Engineer: A glutamate in a loop of the target, just past the end of a helix, meets several residues of our nanobody at once. The target is an anti-sigma factor antagonist from an Actinomycetota bacterium, possibly just one domain of it.

Target sequence: MPWADDIAIFCQGRAMELDVSSRVGGSGARVNILRCSGNLDLETVDIFTGAALPLLETDGKPLIVDLSGVSFIDSMGLSGLIAALSHAREVELGLDLVVNTERVSRLLSLTGVDVLMPIHESLQGALASN

Starting nanobody: QVQLVESGGGLVQAGGSLRLSCAASGFIFSEARMAWYRQAPGKEREWVAAITSKNGKPRYADSVKGRFTISRDNAKNTVYLQMNSLKPEDTAVYYCNVTIFTDGGSSENYWGQGTQVTVSA

The two are predicted to dock like this:
């Protein structure tokens, strides 16, 4: 049954997983957390922005984007982070990143993202700042 | 030093109205996002409304849309919350909030002491 094997291939998992939660930050108000795992690239960036932008628009909470589970980011993935930042600036809400790998941290530094938004080594640090 | 002072809270019957004010100082008011939050007994602080500095665009939580109106007066360094059609579930301490952005994109949030709103059935 060759198409049965093809069906198994078509059911292979996603390159990125998202988890949305909220926590009370250091200020006492709730902060949204978008935890990303896997790749942030051309194939996944629309999934990322489709989650991030409504969190900034509809409930008035700052956003923490937790990239600690992200293994790969390309230029399309970076454009998604910039789009989220641009939207956060438009609605005047905070956008913070959690990055705990040197590879991702170095990429964000080389592209200047670390000048545009705060980067924390842990979620607890990001929450304390919010 | 940032200071936010809320006023206008009180006791009101359901269906009634109140207008909250928040007098602000210690920052460039015309460049700051202003917001209202509330906290009911036994509940977490929740966002109610916000108004941007750049174009004065208001945003509201779904639970208050159509009943509450946020506005700002940059000449008086004051943000307002007009609360109409009040319900008992609107009972809470209401807090004024400002978000100030620093170099490097960090944000700082400051809070007032709060004003009590009580809506009786």
């Amino acid at each position: 049954m060759p198409w049965a094997d093809d069906i198994a291939i078509f059911c292979q998992g996603r390159a990125m997983e998202l988890d949305v939660s909220s926590r009370v930050g250091g200020s006492g108000a709730r902060v949204n957390i978008l935890r990303c795992s896997g790749n942030l690239d051309l194939e996944t960036v629309d999934i990322f922005t489709g989650a991030a932008l409504p969190l900034l628009e509809t409930d008035g909470k700052p956003l923490i984007v937790d990239l600690s589970g992200v293994s790969f980011i390309d230029s399309m993935g970076l454009s998604g982070l910039i789009a989220a930042l641009s939207h956060a600036r438009e609605v005047e809400l905070g956008l913070d990143l959690v990055v705990n790998t040197e590879r991702v941290s170095r990429l964000l530094s080389l592209t200047g993202v670390d000048v545009l938004m705060p980067i924390h080594e842990s979620l607890q640090g990001a929450l304390a700042s919010n | 030093q940032v200071q936010l002072v809320e006023s206008g809270g009180g006791l009101v019957q359901a269906g009634g109205s109140l207008r909250l004010s928040c007098a602000a100082s210690g920052f460039i008011f015309s460049e700051a996002r202003m917001a209202w939050y509330r906290q009911a007994p036994g509940k977490e602080r929740e966002w109610v409304a916000a108004i941007t500095s750049k174009n004065g665009k208001p945003r509201y939580a779904d639970s208050v849309k159509g009943r509450f109106t946020i506005s700002r007066d940059n000449a008086k360094n004051t943000v307002y919350l007009q609360m109409n059609s009040l319900k008992p579930e609107d009972t809470a301490v209401y807090y004024c909030n400002v978000t100030i952005f620093t170099d490097g994109g960090s944000s700082e949030n400051y809070w007032g002491q709060g004003t009590q709103v009580t809506v009786s059935a």

How is that glutamate held?

Analyst: It is E92, numbering sequentially along each chain rather than by an antibody scheme. All structures and binding effects here are computed, not measured. The binder's S53 and K54 hydrogen-bond to E92, while R33, T52 and F101 lie against it. Elsewhere, the binder's R59 and E44 form salt bridges with the target's E57 and R30, and framework aromatics cover the target's S27, A29, D59 and G60.

Engineer: The first trial is S106→Y, in CDR3. How does it fare?

Analyst: It outperforms the start in silico by a wide margin and becomes the parent. Serine only grazes P118, in a target loop, whereas tyrosine rests against it. Aromatic rings pair well with proline rings, which probably explains the gain. The binder's R59 also picks up the target's V91, while its W111 loses touch with the target's S27.

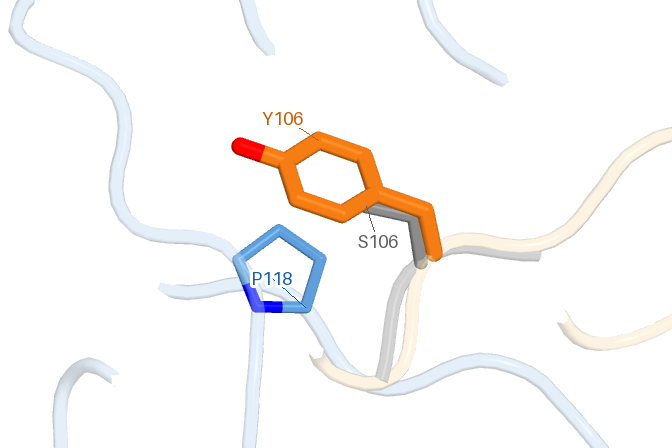
S106→Y beside the target's P118, with the old side chain gray, the new one orange and target residues blue. Throughout, dashed lines are the polar contacts of just the one model drawn; some don't hold up in repeat predictions, and the text doesn't count them.

Engineer: What about F101→S, also in CDR3?

Analyst: That is a large predicted loss, so the parent stays. Phenylalanine covers the target's E92, L93 and G94. With serine, no reliable binding arrangement emerges, presumably because such a small, polar side chain leaves that loop uncovered.

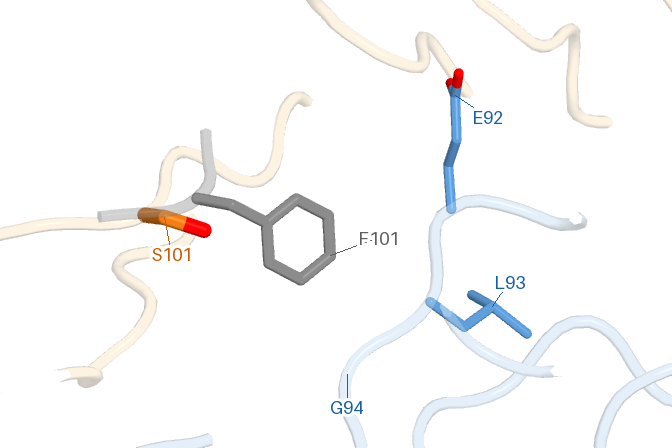
F101→S with the target's E92, L93 and G94.

Engineer: And K57→I, in CDR2?

Analyst: The modelled interaction gets weaker, and lysine is kept. Neither side chain holds a lasting contact with the target, and the binder's W111 even regains the target's S27, so the contacts don't explain it. Losing a positive charge near the target's acidic E57 is one possibility.

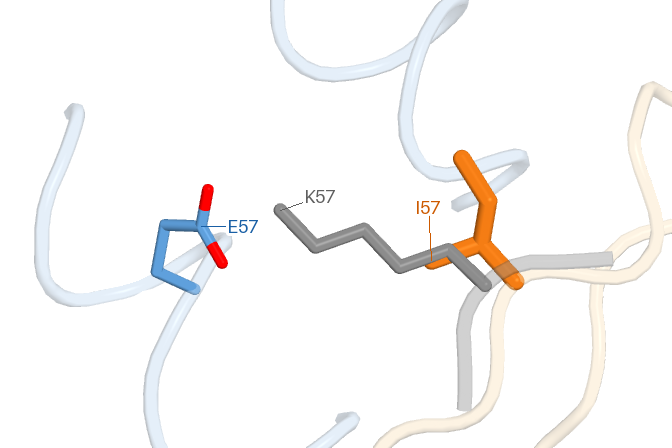
K57→I with the target's E57.

Engineer: What does F101→W do?

Analyst: It underperforms badly in silico and is dropped. Phenylalanine's fit over the target's E92, L93 and G94 gives way to an uncertain complex. Since both a smaller and a larger side chain lose, I infer that this spot depends on size and shape, and that an aromatic ring alone is not enough.

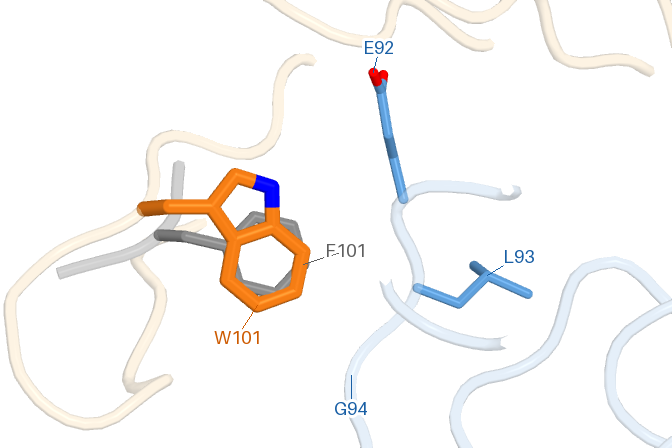
F101→W with the target's E92, L93 and G94.

Engineer: How does G105→Y, in CDR3, compare with the parent?

Analyst: It is predicted to be very harmful, so glycine stays. Glycine just brushes the target's L116 and P118, and the tyrosine variant cannot be placed with confidence. There may be no room for a ring, or the loop may need a backbone bend that glycine makes easily.

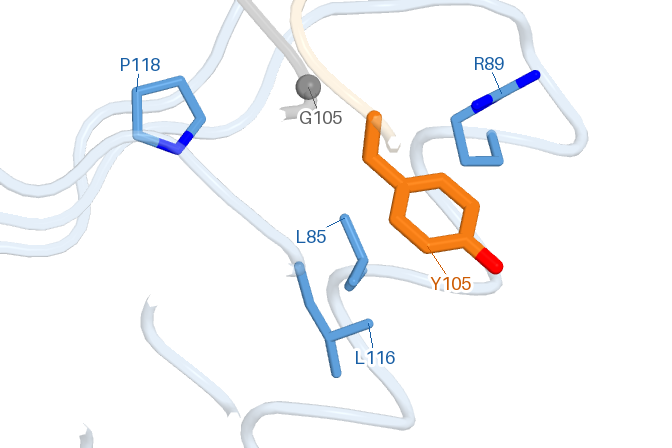
G105→Y with the target's L85, R89, L116 and P118.

Engineer: Next is G104→R/S107→Q, both in CDR3. What happens?

Analyst: The modelled interaction gets stronger, and both mutations enter the parent. Glycine only skims the target's V115 through P118, while arginine settles against the helical V115. Serine hardly reaches the target's G94, S129 and N130, while glutamine lies against G94 and hydrogen-bonds to D96 and N130. Longer side chains seem to close these gaps, and glutamine's amide can both donate and accept hydrogen bonds. Neither mutation appears alone, so the credit belongs to the pair.

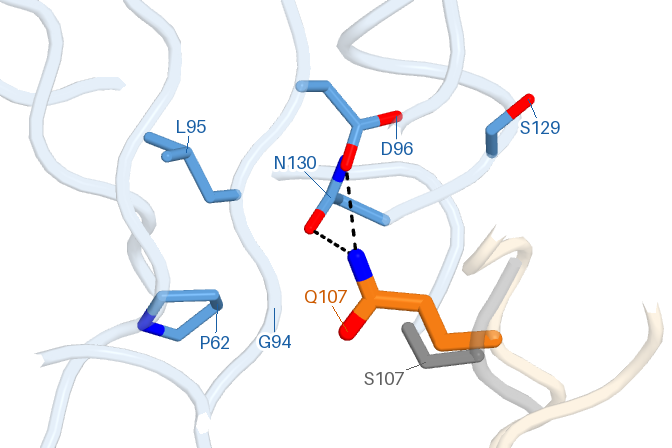
S107→Q with the target's P62, G94, L95, D96, S129 and N130.

Engineer: What comes of T52→S, in CDR2?

Analyst: It is predicted to be harmless but no improvement, and the parent keeps threonine. Threonine nestles against the target's V91 and E92; serine, one methyl group smaller, hydrogen-bonds to E92 instead. The binder's K54 trades its backbone hydrogen bond to E92 for simple contact and gains a bond to the backbone of the target's R89. These exchanges apparently cancel out.

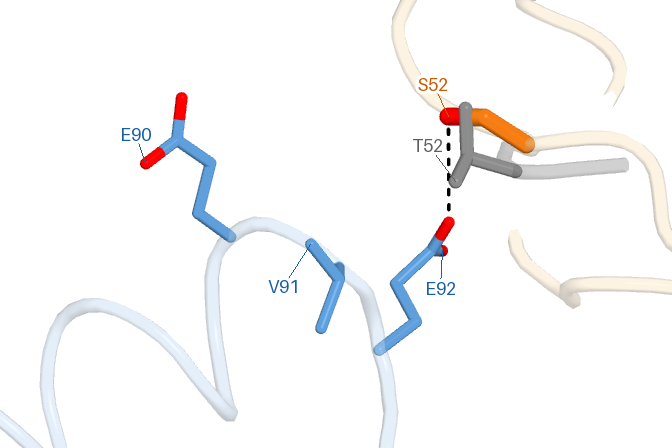
T52→S with the target's E90, V91 and E92.

Engineer: And R104→K/Y106→R, in CDR3?

Analyst: The pair brings a large predicted loss and is not adopted. Lysine still touches the target's V115, as arginine does, but the new arginine at 106 scarcely meets the target's P118. That points toward the missing tyrosine ring, although the two effects cannot be separated.

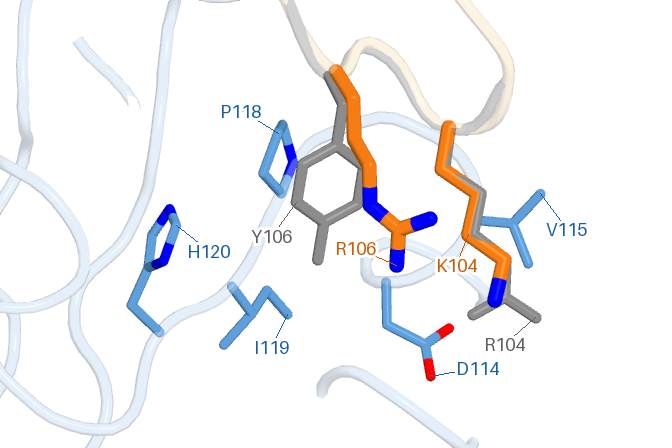
R104→K/Y106→R with the target's D114, V115, P118, I119 and H120.

Engineer: How about S53→N, in CDR2?

Analyst: The modelled interaction gets much weaker, so serine remains. It holds the target's E92 with two hydrogen bonds, one through its backbone. Asparagine yields no dependable model of the complex. It is polar too, but its longer, branched side chain probably cannot reproduce that close geometry.

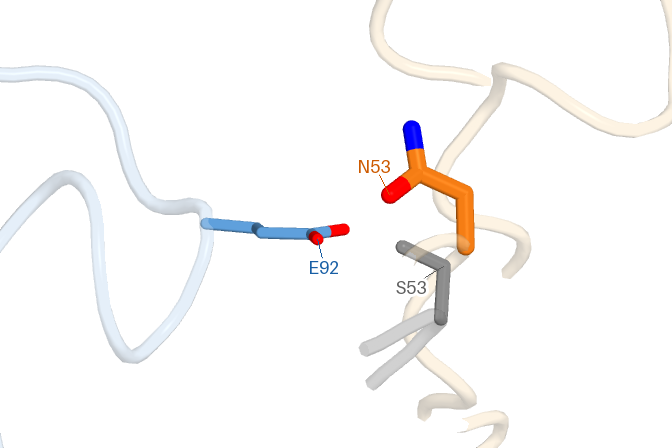
S53→N with the target's E92.

Engineer: What is the outcome of R104→K/Q107→L, in CDR3?

Analyst: This variant heavily underperforms the parent in silico and is set aside. In the parent, arginine meets the target's V115, and glutamine meets its G94, D96 and N130; the variant has no well-defined placement. Leucine cannot make glutamine's side-chain hydrogen bonds, which is a plausible cause. However, lysine at 104 is now shared by two losing pairs, so it may contribute.

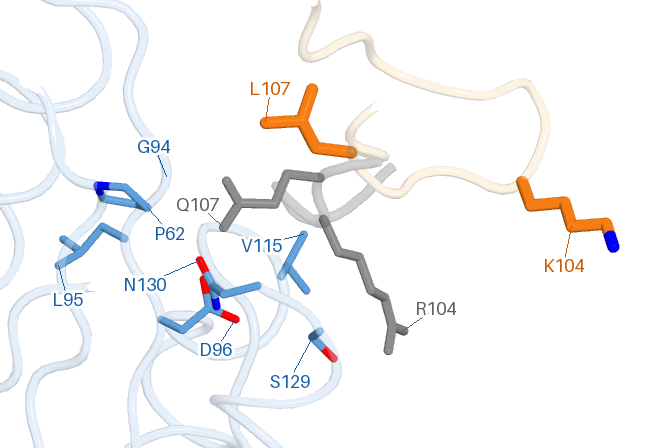
R104→K/Q107→L laid onto the parent's pose, with the target's P62, G94, L95, D96, V115, S129 and N130.

Engineer: And T52→R/R104→I, which spans CDR2 and CDR3?

Analyst: Together they are predicted to be very harmful, and neither is kept. The parent's contacts, threonine with the target's V91 and E92 and arginine with its V115, give way to an unresolved arrangement. Arginine may be too bulky at 52 and isoleucine too short at 104, but either could be responsible.

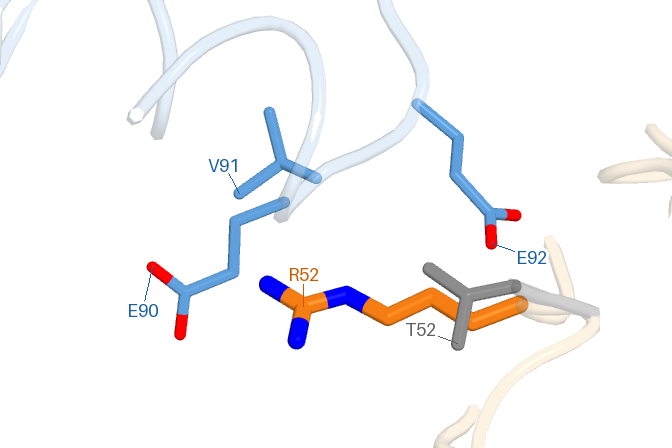
T52→R with the target's E90, V91 and E92.

Engineer: What about K57→T/R104→I, across the same two loops?

Analyst: The predicted loss is large, leaving the parent unchanged. Lysine at 57 faintly touches the target's E57, and threonine makes no consistent contact. Isoleucine only brushes the target's V115 through P118, where arginine sits firmly against V115. The binder's K54 also loses its backbone hydrogen bond to the target's E92. Reach may matter more than greasiness at 104, but each mutation removes a positive charge, and replacing lysine 57 is already costly in the K57→I trial.

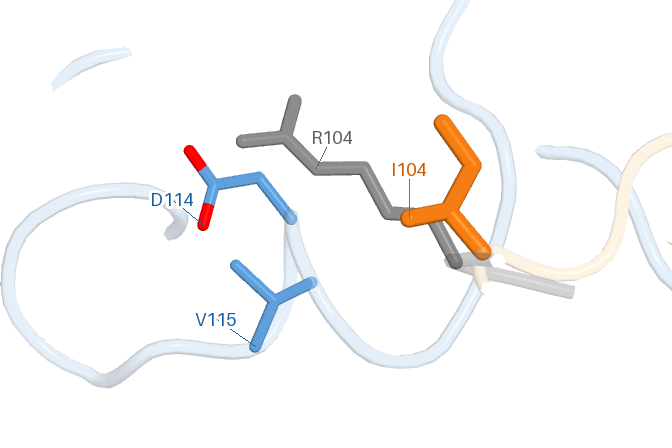
R104→I with the target's D114 and V115.

Engineer: How does T52→K, in CDR2, do alone?

Analyst: It underperforms sharply in silico, so threonine stays. Lysine forms a salt bridge with the target's E90, hydrogen-bonds to that residue's backbone and still touches E92, but gives up threonine's contact with V91. Far away, the binder's R45 gains a backbone hydrogen bond with the target's G28, and its W111 leaves the target's A29. This suggests that the long side chain shifts the whole nanobody. With serine tolerated and the arginine pair losing, position 52 seems to need something small, even when a salt bridge is on offer.

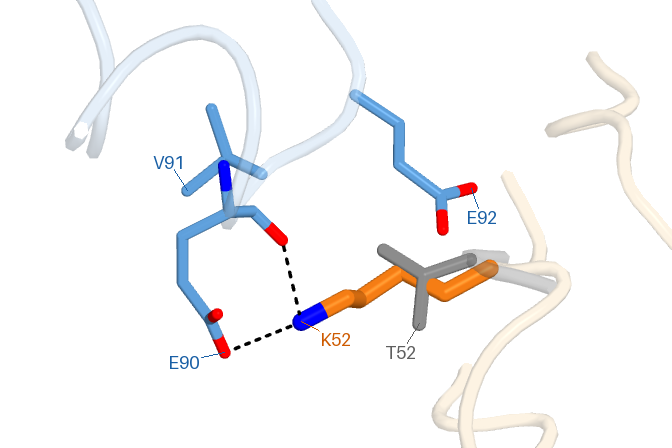
T52→K with the target's E90, V91 and E92.

Engineer: What happens with R59→F/Y106→D, in CDR2 and CDR3?

Analyst: The modelled interaction becomes far weaker, and the pair is discarded. In the parent, arginine forms a salt bridge with the target's E57 and tyrosine covers its P118; the variant finds no convincing position. Phenylalanine cannot pair with a charge and aspartate offers proline no ring, so both are plausible causes.

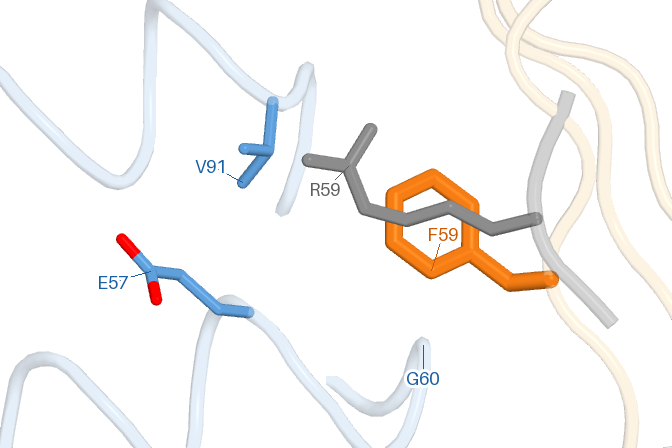
R59→F with the target's E57, G60 and V91.

Engineer: And N109→W, in CDR3?

Analyst: It is predicted to be helpful and becomes the parent. Asparagine touches only the target's S27, whereas tryptophan spans S27, A29 and P62. Its broad ring likely buries more of this patch of small, uncharged residues.

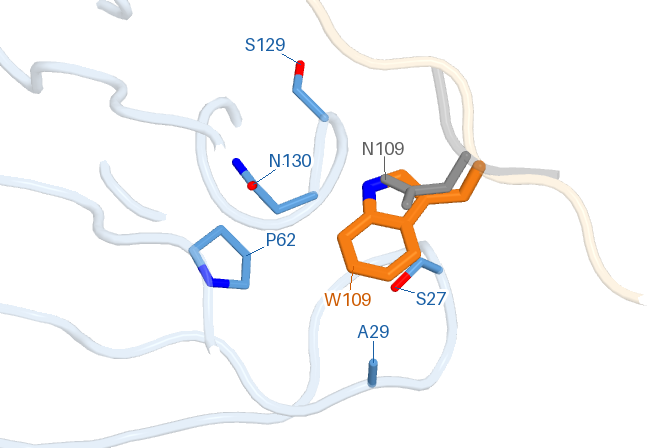
N109→W with the target's S27, A29, P62, S129 and N130.

Engineer: Which design comes out best overall?

Analyst: The one carrying G104→R/S106→Y/S107→Q/N109→W, all in CDR3. It far outperforms the start in silico, and its interface is predicted with confidence. In this model, its Q107 keeps the hydrogen bond to the target's N130, though not the one to D96.

Final nanobody: QVQLVESGGGLVQAGGSLRLSCAASGFIFSEARMAWYRQAPGKEREWVAAITSKNGKPRYADSVKGRFTISRDNAKNTVYLQMNSLKPEDTAVYYCNVTIFTDRGYQEWYWGQGTQVTVSA

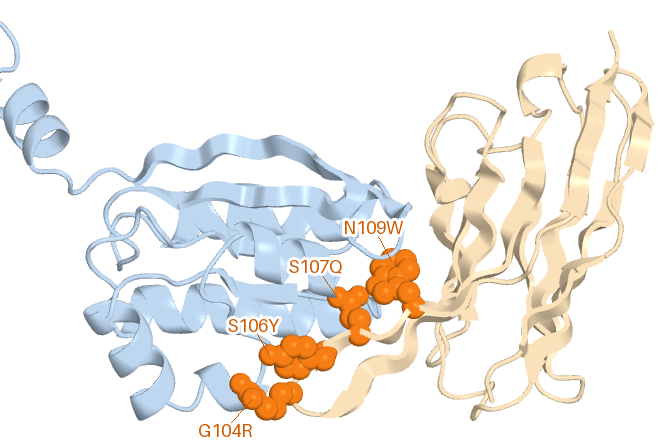
The whole final complex, with the target pale blue, the binder pale orange and side chains that differ from the start as orange spheres.

Engineer: So what does this target want from a binder?

Analyst: The predictions favor a close fit around the target's V91 to G94: phenylalanine at binder position 101, serine at 53 to hydrogen-bond with E92, and a small threonine or serine at 52. Around that core, they favor aromatic rings on the target's prolines, with the binder's Y106 on P118 and its W109 across S27, A29 and P62.

They also favor long polar side chains, with the binder's R104 reaching the target's V115, Q107 reaching N130 and R59 pairing with E57, although that evidence comes only from paired mutations. The binder's K57 is worth keeping despite its scant contact, and its framework residues Y37, E44, W47 and W111 stay at the interface but are untested.

The changes to avoid, by these predictions, are shrinking or enlarging the binder's F101, lengthening its T52 or S53, putting a large ring at 105, and swapping the ring at 106 for a charge.